The target is gamma-glutamyl-gamma-aminobutyrate hydrolase from Planctomycetota: MFNKPVIGLNANFRNATHDRPAFSFISAGYFDAVISAGGIPVVLPPVATAEDQQAVLQRLDGVVMIGGPDLDPNRDGFMRHASIRMMEPRREEADRSMMKMIAQMRLPVFGIGVGMQLLNVAMGGNLFMHIPEDLPGALPHHDTIDKHHRHGLDVTPGTLMEKIFGDGEVRVNSSHHMAIDELAPGFIAAARSPDGVIEAIESMHEDWFAIGTQFHPEAESASALDQRIFEEFVEGVVAVKTGNFRVATA

The starting minibinder is: DFFDDDDDFFSSSSAFLFEDDGEPFVVFPSSGGFSSEESFKEMLREVFEDEGLDDPDERVERVMERLR

Modelled complex:
Amino acid sequence: MFNKPVIGLNANFRNATHDRPAFSFISAGYFDAVISAGGIPVVLPPVATAEDQQAVLQRLDGVVMIGGPDLDPNRDGFMRHASIRMMEPRREEADRSMMKMIAQMRLPVFGIGVGMQLLNVAMGGNLFMHIPEDLPGALPHHDTIDKHHRHGLDVTPGTLMEKIFGDGEVRVNSSHHMAIDELAPGFIAAARSPDGVIEAIESMHEDWFAIGTQFHPEAESASALDQRIFEEFVEGVVAVKTGNFRVATA
Amino acid sequence: DFFDDDDDFFSSSSAFLFEDDGEPFVVFPSSGGFSSEESFKEMLREVFEDEGLDDPDERVERVMERLR
């Protein structure tokens, strides 16, 4: 009962080349944020089969799906935009399979950056391919000169984001060129930038604790208040594990 | 020293850590480790590219200077 929840995290992955071995990697900010929130992190390699993924997921209390390079739009029936820099296919295949299984199991999940985008796509939503072209009036969501670029965040009443940030104006880090276009059924936009771009999502499924952020609460550029998102995620995982989970909706 | 000229400084799938601008990264090689400075630099470059960071060559050299 009082054992800390075990939180799986996926990782970035690169296949071997002629000149170097294959490797996985992860920013320590991800698993340090889980530790600080009271969880036990377990970093996961790209597991090859659905059967092995299910066996791993059955041993976890929740999952963080990390950021990284872009998803391949071709896998969703869309043409690639020239700006898209795709992740390693083995990572994308494992991540997509794992997210589908997480949804089927109703395992708590927190998607960050491309992890949020994958949560949306896996549940039937879609993405803008390149904000500057698809939304030419939008605020900058990426700054090639200032790596600590930030923009405002408007939180939605009755959501976890309001619980954490309040109803005042908040600023978050931003380093993305893709964004959610059509939100998946059963999800709400928990926060938006002032230009209307979705910056956080929450599940409205009563039996599934699932959240996402486009911004990076794990990053060094994040504010101390952003750590509260990890704390609320871990607390929500505990609530599910102990049978006390309720969807927080307006 | 993370690497000598002829040694495999990551001889068994051991994770290792490096920093870029105060942000630590953990790397898990699949096997054999990195047999040369050039293979290690290639890995660093790919990490920075996948993280979407500008000036990956400059970042690689800053990491290498700290490790030497």
């Amino acid at each position: 009962m009082f054992n800390k929840p075990v939180i799986g995290l996926n990782a970035n992955f690169r296949n071997a080349t002629h000149d170097r071995p294959a490797f996985s990697f992860i920013s320590a900010g991800y698993f340090d944020a889980v530790i600080s929130a009271g969880g036990i992190p377990v970093v996961l390699p790209p597991v090859a089969t659905a059967e092995d993924q299910q066996a791993v997921l059955q041993r976890l209390d929740g999952v963080v799906m990390i950021g990284g390079p872009d998803l391949d739009p071709n896998r969703d029936g869309f043409m690639r935009h020239a700006s898209i820099r795709m992740m390693e296919p083995r990572r994308e295949e494992a991540d997509r399979s794992m997210m589908k299984m997480i949804a089927q199991m109703r395992l708590p999940v927190f998607g960050i950056g491309v992890g949020m985008q994958l949560l949306n796509v896996a549940m039937g939503g879609n993405l803008f391919m390149h904000i500057p072209e698809d939304l030419p009036g939008a605020l900058p969501h990426h700054d090639t000169i200032d790596k600590h670029h930030r923009h405002g965040l408007d939180v939605t009443p009755g959501t976890l984001m309001e619980k954490i940030f309040g109803d005042g104006e908040v600023r978050v880090n931003s380093s993305h060129h893709m964004a959610i276009d059509e939100l998946a059924p059963g999800f709400i936009a928990a926060a938006r930038s002032p230009d209307g771009v979705i910056e956080a999502i929450e599940s409205m499924h009563e039996d599934w604790f699932a959240i996402g952020t486009q911004f990076h609460p794990e990053a060094e550029s994040a504010s101390a208040l952003d750590q509260r998102i990890f704390e609320e995620f871990v607390e929500g995982v505990v609530a599910v594990k102990t049978g006390n989970f309720r969807v927080a909706t307006a | 020293d993370f690497f000598d000229d002829d040694d495999d400084f990551f001889s068994s799938s051991s994770a290792f850590l490096f920093e870029d601008d105060g942000e630590p990264f953990v790397v898990f090689p699949s096997s054999g480790g990195f047999s040369s400075e050039e293979s290690f630099k290639e890995m660093l470059r790919e990490v920075f590219e996948d993280e979407g960071l500008d000036d990956p060559d400059e970042r690689v050299e800053r990491v290498m200077e700290r490790l030497r």

All structures and binding changes here are computed predictions, not laboratory measurements.

## Trial 1: positions 15 and 46

Is the variant with A to P at position 15 and E to Q at position 46 predicted to bind more poorly than the starting design?

No, it is predicted to bind better and becomes the running best, carrying both mutations forward. On the binder's first helix, E46 forms salt bridges with target R14 and R20. Q46 still lies against both, hydrogen-bonds to R20 and also reaches target F23. A neutral amide may suit this partly aromatic patch, though P15, without any steady target contact, could also contribute.

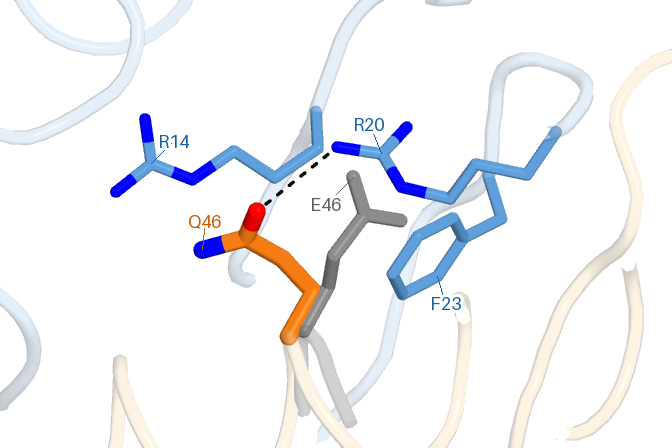
E to Q at position 46, with the old side chain gray, the new one orange, and target R14, R20 and F23 blue. Throughout, dashed lines are the polar contacts of just the one model drawn; the text counts only contacts that most of the models share.

## Trial 2: positions 23, 25 and 43

How do E to H at position 23, F to D at position 25 and M to F at position 43 affect predicted binding strength?

It falls sharply. In the running best, E23 and F25 on the binder's second strand meet target S27, while helical M43 rests on target F23. The variant cannot be placed reliably on the target, so contacts cannot show which mutation matters.

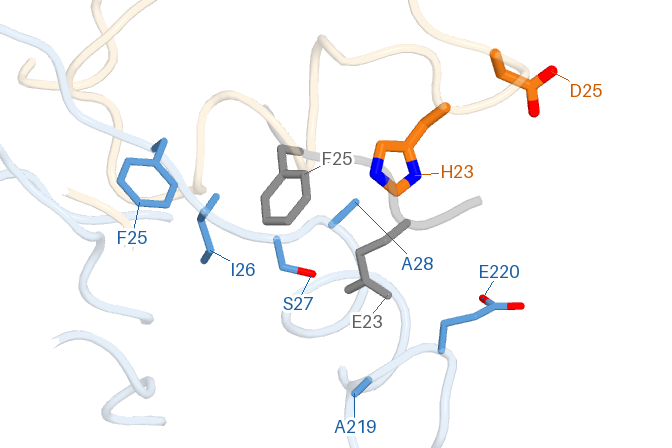
E to H at position 23 and F to D at position 25, overlaid on the earlier pose near target S27 and E220.

## Trial 3: positions 23, 34 and 59

Do E to K at position 23, F to H at position 34 and R to D at position 59 hurt predicted binding?

Yes, badly. Beforehand, binder E23 hydrogen-bonds to target S27, loop residue F34 touches target P21, and R59 on the second helix sits near target K147. Removing that like-charge pairing looks helpful, yet no dependable binding arrangement emerges, and the cause is unclear.

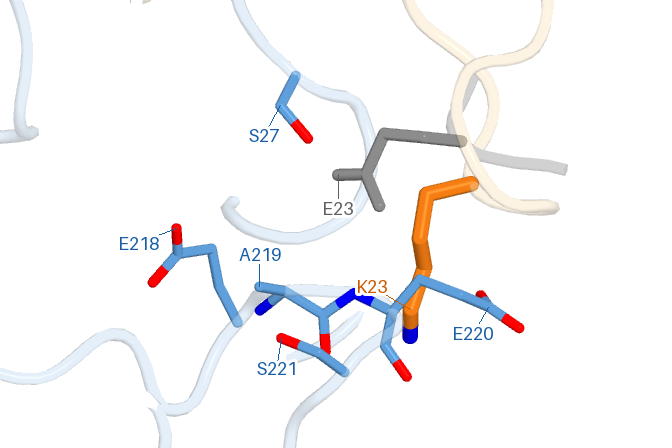
E to K at position 23, overlaid on the earlier pose near target S27 and E220.

## Trial 4: positions 25 and 59

Do F to P at position 25 and R to E at position 59 give a poorer predicted binder than the running best?

Yes, a far poorer one, whose placement is uncertain. Binder F25 lies against target S27, between two residues that hydrogen-bond to the target's backbone. Proline may distort this strand, although the charge reversal near target K147 could share the blame.

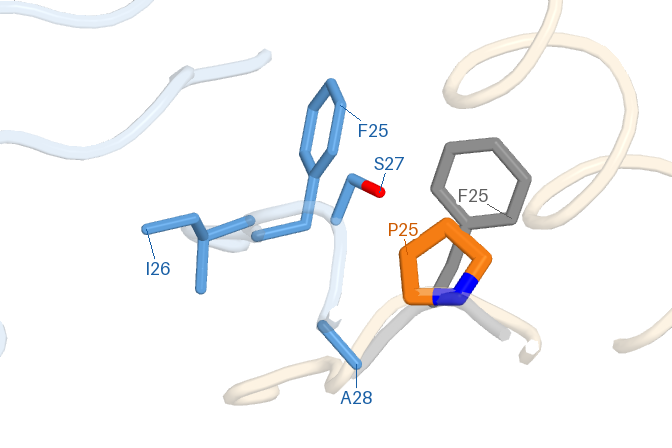
F to P at position 25, beside target I26, S27 and A28.

## Trial 5: positions 27, 39 and 46

What do V to A at position 27, S to A at position 39 and Q to S at position 46 do to predicted binding strength?

It decreases greatly. Binder V27 sits against target F23, whereas A27 only grazes it, and neighbouring F28 loses target V43. Binder A39 keeps its contact with target R20, and S46 hydrogen-bonds to target R14 and R20. Thinner hydrophobic packing is a plausible cause, and a new salt bridge from binder E49 to target R14 does not rescue the variant.

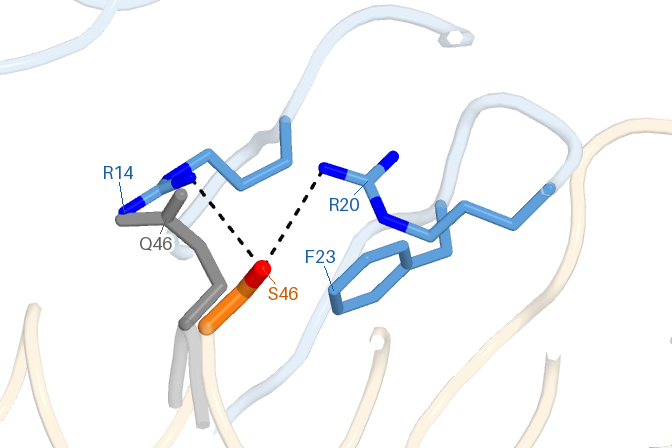
Q to S at position 46, with target R14, R20 and F23.

## Trial 6: positions 28 and 47

Do F to H at position 28 and V to L at position 47 harm predicted binding?

Yes, severely, leaving no trustworthy model of the complex. In the running best, strand residue F28 covers target S24 and V43, and helix residue V47 fits against target F23 and F25. Histidine may be too polar or leucine the wrong shape, but their effects cannot be separated.

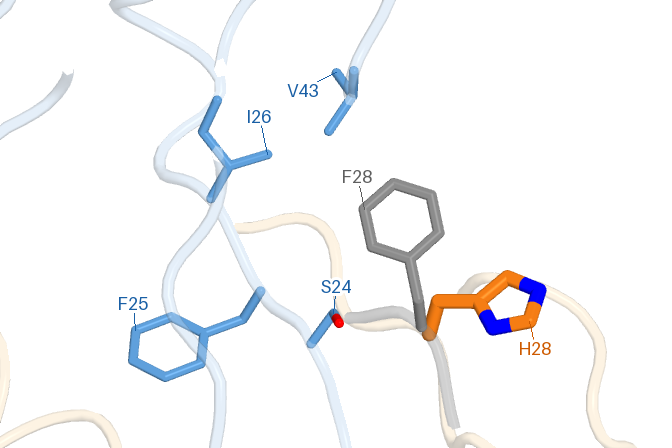
F to H at position 28, near target S24 and V43.

## Trial 7: positions 28, 46 and 47

Is the variant with F to H at position 28, Q to D at position 46 and V to W at position 47 expected to be a poorer binder?

Yes, much poorer, and its contacts cannot be modelled reliably. Histidine again replaces the ring on target V43. Aspartate has less reach than binder Q46 toward target R14 and R20, and tryptophan may crowd target F23 and F25. Any of these could contribute.

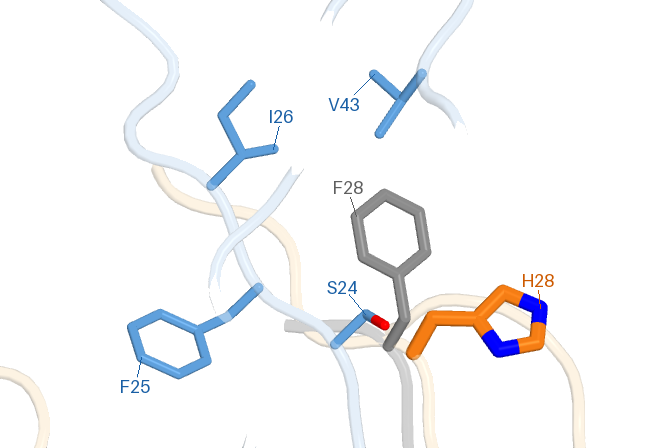
F to H at position 28, with target S24, F25, I26 and V43.

## Trial 8: positions 46 and 50

What is the impact of Q to E at position 46 and D to E at position 50 on predicted binding strength?

It decreases. Binder E46 regains salt bridges with target R14 and R20 but lacks glutamine's packing against them and target F23. Further along the helix, E50 keeps aspartate's contacts with target R14, F25 and P69 and adds N12. Together with trial 1, this suggests that fit matters more than charge at position 46.

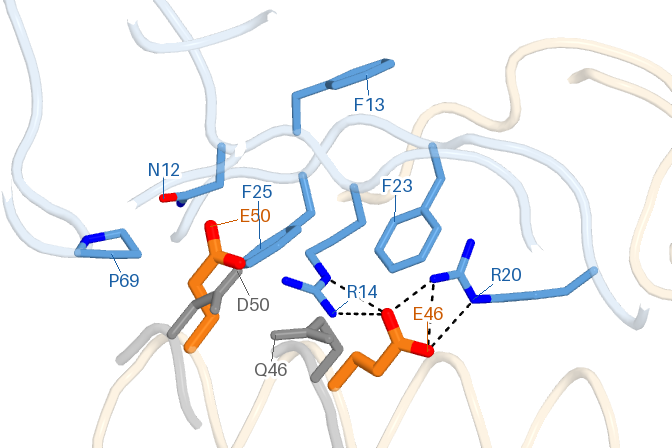
Q to E at position 46 and D to E at position 50, among target N12, R14, R20, F23, F25 and P69.

## Trial 9: positions 25 and 28

Do F to Y at position 25 and F to I at position 28 hurt predicted binding?

No, it is essentially unchanged, and the running best stays. Binder Y25 still rests on target S27. Binder I28 keeps the backbone hydrogen bond to target S24 but gives up the packing on S24 and V43, and binder D21 loses its salt bridge to target K147. Both new residues suit strands, which may explain the tolerance.

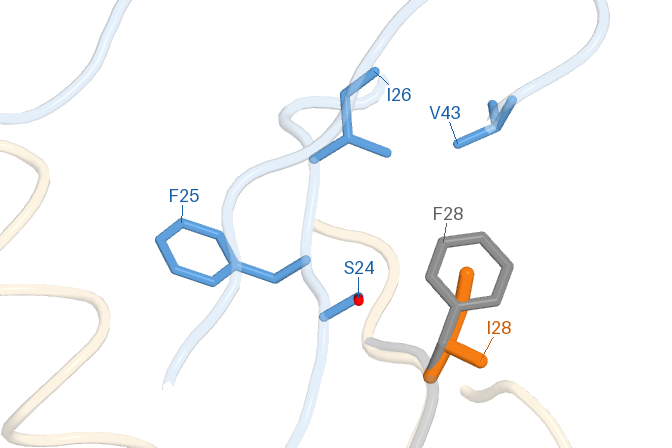
F to I at position 28, near target S24 and V43.

## Trial 10: positions 21 and 26

Do D to W at position 21 and V to Y at position 26 make a poorer predicted binder?

Yes, a poorer one. Loop residue D21 pairs its charge with target K147, whereas W21 merely brushes target E220. Binder Y26 retains valine's backbone bond to target I26 and contact with F31, adding A28. Since trial 9 tolerates losing the same salt bridge, the added bulk may be the problem.

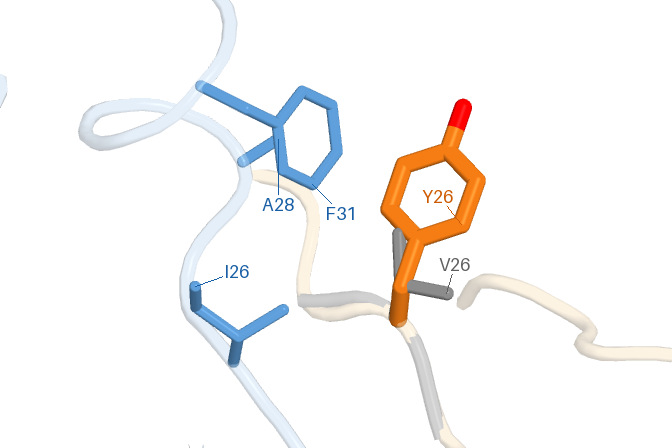
V to Y at position 26, with target I26, A28 and F31.

## Trial 11: positions 24 and 34

How does predicted binding strength respond to P to D at position 24 and F to E at position 34?

It stays about the same, so neither mutation is kept. Binder D24 preserves the backbone bond to target A28 without proline's packing, and E34 lets go of target P21. Binder M43 gains contacts with target R20 and P21, perhaps compensating.

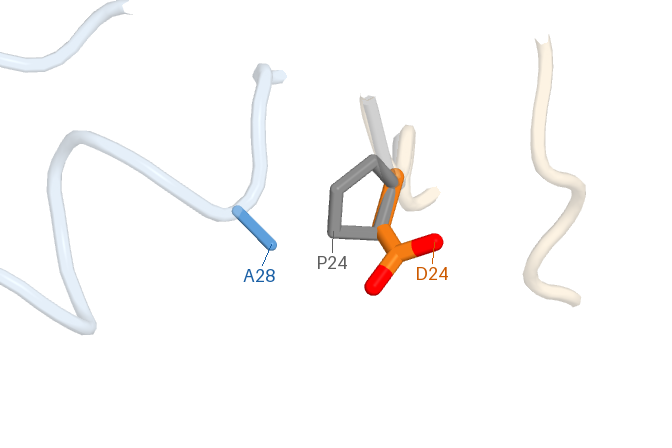
P to D at position 24, beside target A28.

## Trial 12: positions 24, 31 and 42

Do P to T at position 24, S to N at position 31 and E to S at position 42 hurt predicted binding?

No, they help, and all three enter the running best. Binder T24, well suited to a strand, keeps both the backbone bond and the packing with target A28. On the helix, S42 still touches target R20 but removes a negative charge near target D19. Loop residue N31 has no lasting target contact. Elsewhere, binder D21, E23 and F34 gain packing on target K147, E220 and F23 respectively. Reduced repulsion and a better seated strand are both plausible reasons.

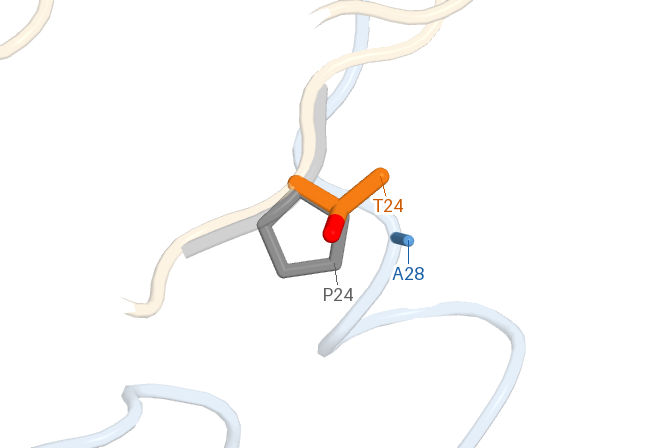
P to T at position 24, beside target A28.

## Trial 13: positions 16, 23 and 35

Is the variant with F to I at position 16, E to R at position 23 and S to Q at position 35 a poorer predicted binder than the running best?

No, it is about equivalent and is not kept. Binder positions 16 and 35 make no steady target contact before or after. Binder E23 touches target E220 and hydrogen-bonds to its backbone, while R23 scarcely reaches it, so that contact seems dispensable.

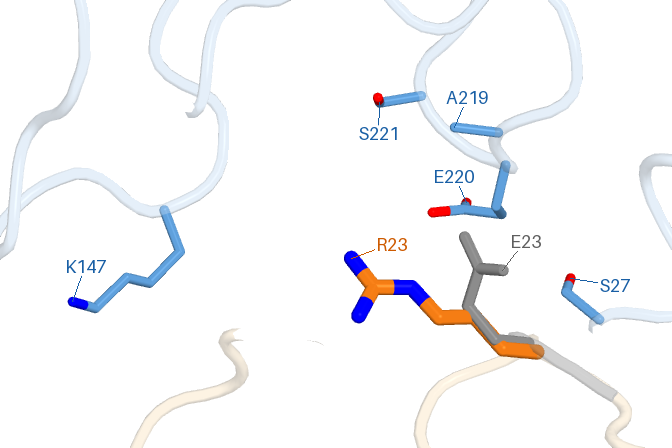
E to R at position 23, near target S27, K147 and E220.

## Trial 14: positions 28, 34 and 47

What effect do F to I at position 28, F to Q at position 34 and V to A at position 47 have on predicted binding strength?

It drops steeply. Binder I28 retains only the backbone bond to target S24, Q34 loses target P21 and F23, and A47 keeps target F25 but loses F23. Earlier trials tolerate I28 and a polar residue at 34, which points to the smaller A47 or the accumulated loss of packing.

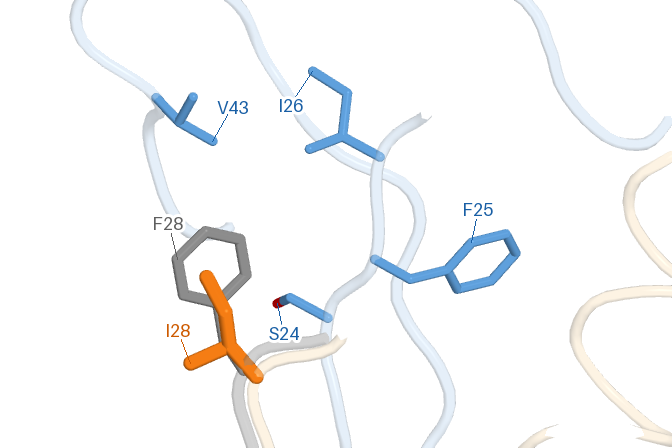
F to I at position 28, with target S24, F25, I26 and V43.

## Trial 15: positions 7, 11 and 41

Do D to N at position 7, S to N at position 11 and K to R at position 41 weaken predicted binding?

No, it is essentially unchanged, and the running best stays. Neither the two loop positions nor helix position 41 steadily touches the target in either design, which fits the outcome.

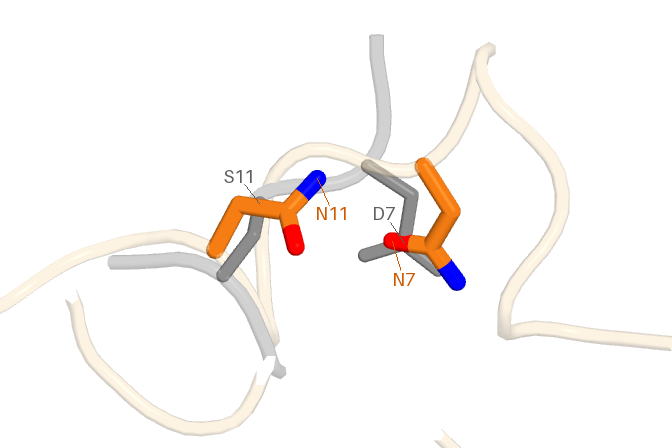
D to N at position 7 and S to N at position 11, with no target residue nearby.

## The overall best design

The best design comes from trial 12 and differs from the start by P15, T24, N31, S42 and Q46: DFFDDDDDFFSSSSPFLFEDDGETFVVFPSNGGFSSEESFKSMLRQVFEDEGLDDPDERVERVMERLR

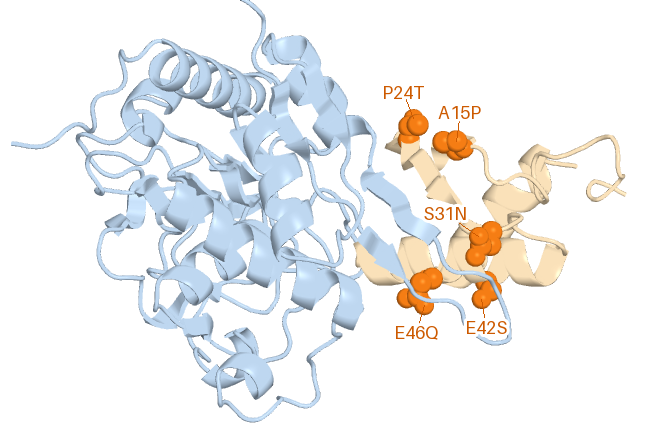
The final complex, with the target pale blue, the binder pale orange and side chains that differ from the start as orange spheres.

What does this target want from a binder?

The predictions favor a binder strand whose positions 24, 26 and 28 pair with the backbone of target A28, I26 and S24, extended by binder S30 against target A22. Threonine suits position 24, an aromatic ring 25, valine 26 and 27, and phenylalanine or isoleucine 28.

On the binder's helix, they favor hydrophobic M43 and V47 over the patch formed by target F23 and F25. Neutral, polar S42 and Q46 suit the region around target D19 and R20, while binder D50 supplies a negative charge for target R14.

They disfavor variants with proline or aspartate at binder position 25, histidine at 28, bulky rings at 21 and 26, an acid at 59, or replacements for the valines at 27 and 47. Every trial combines mutations, so each single-position preference remains an inference.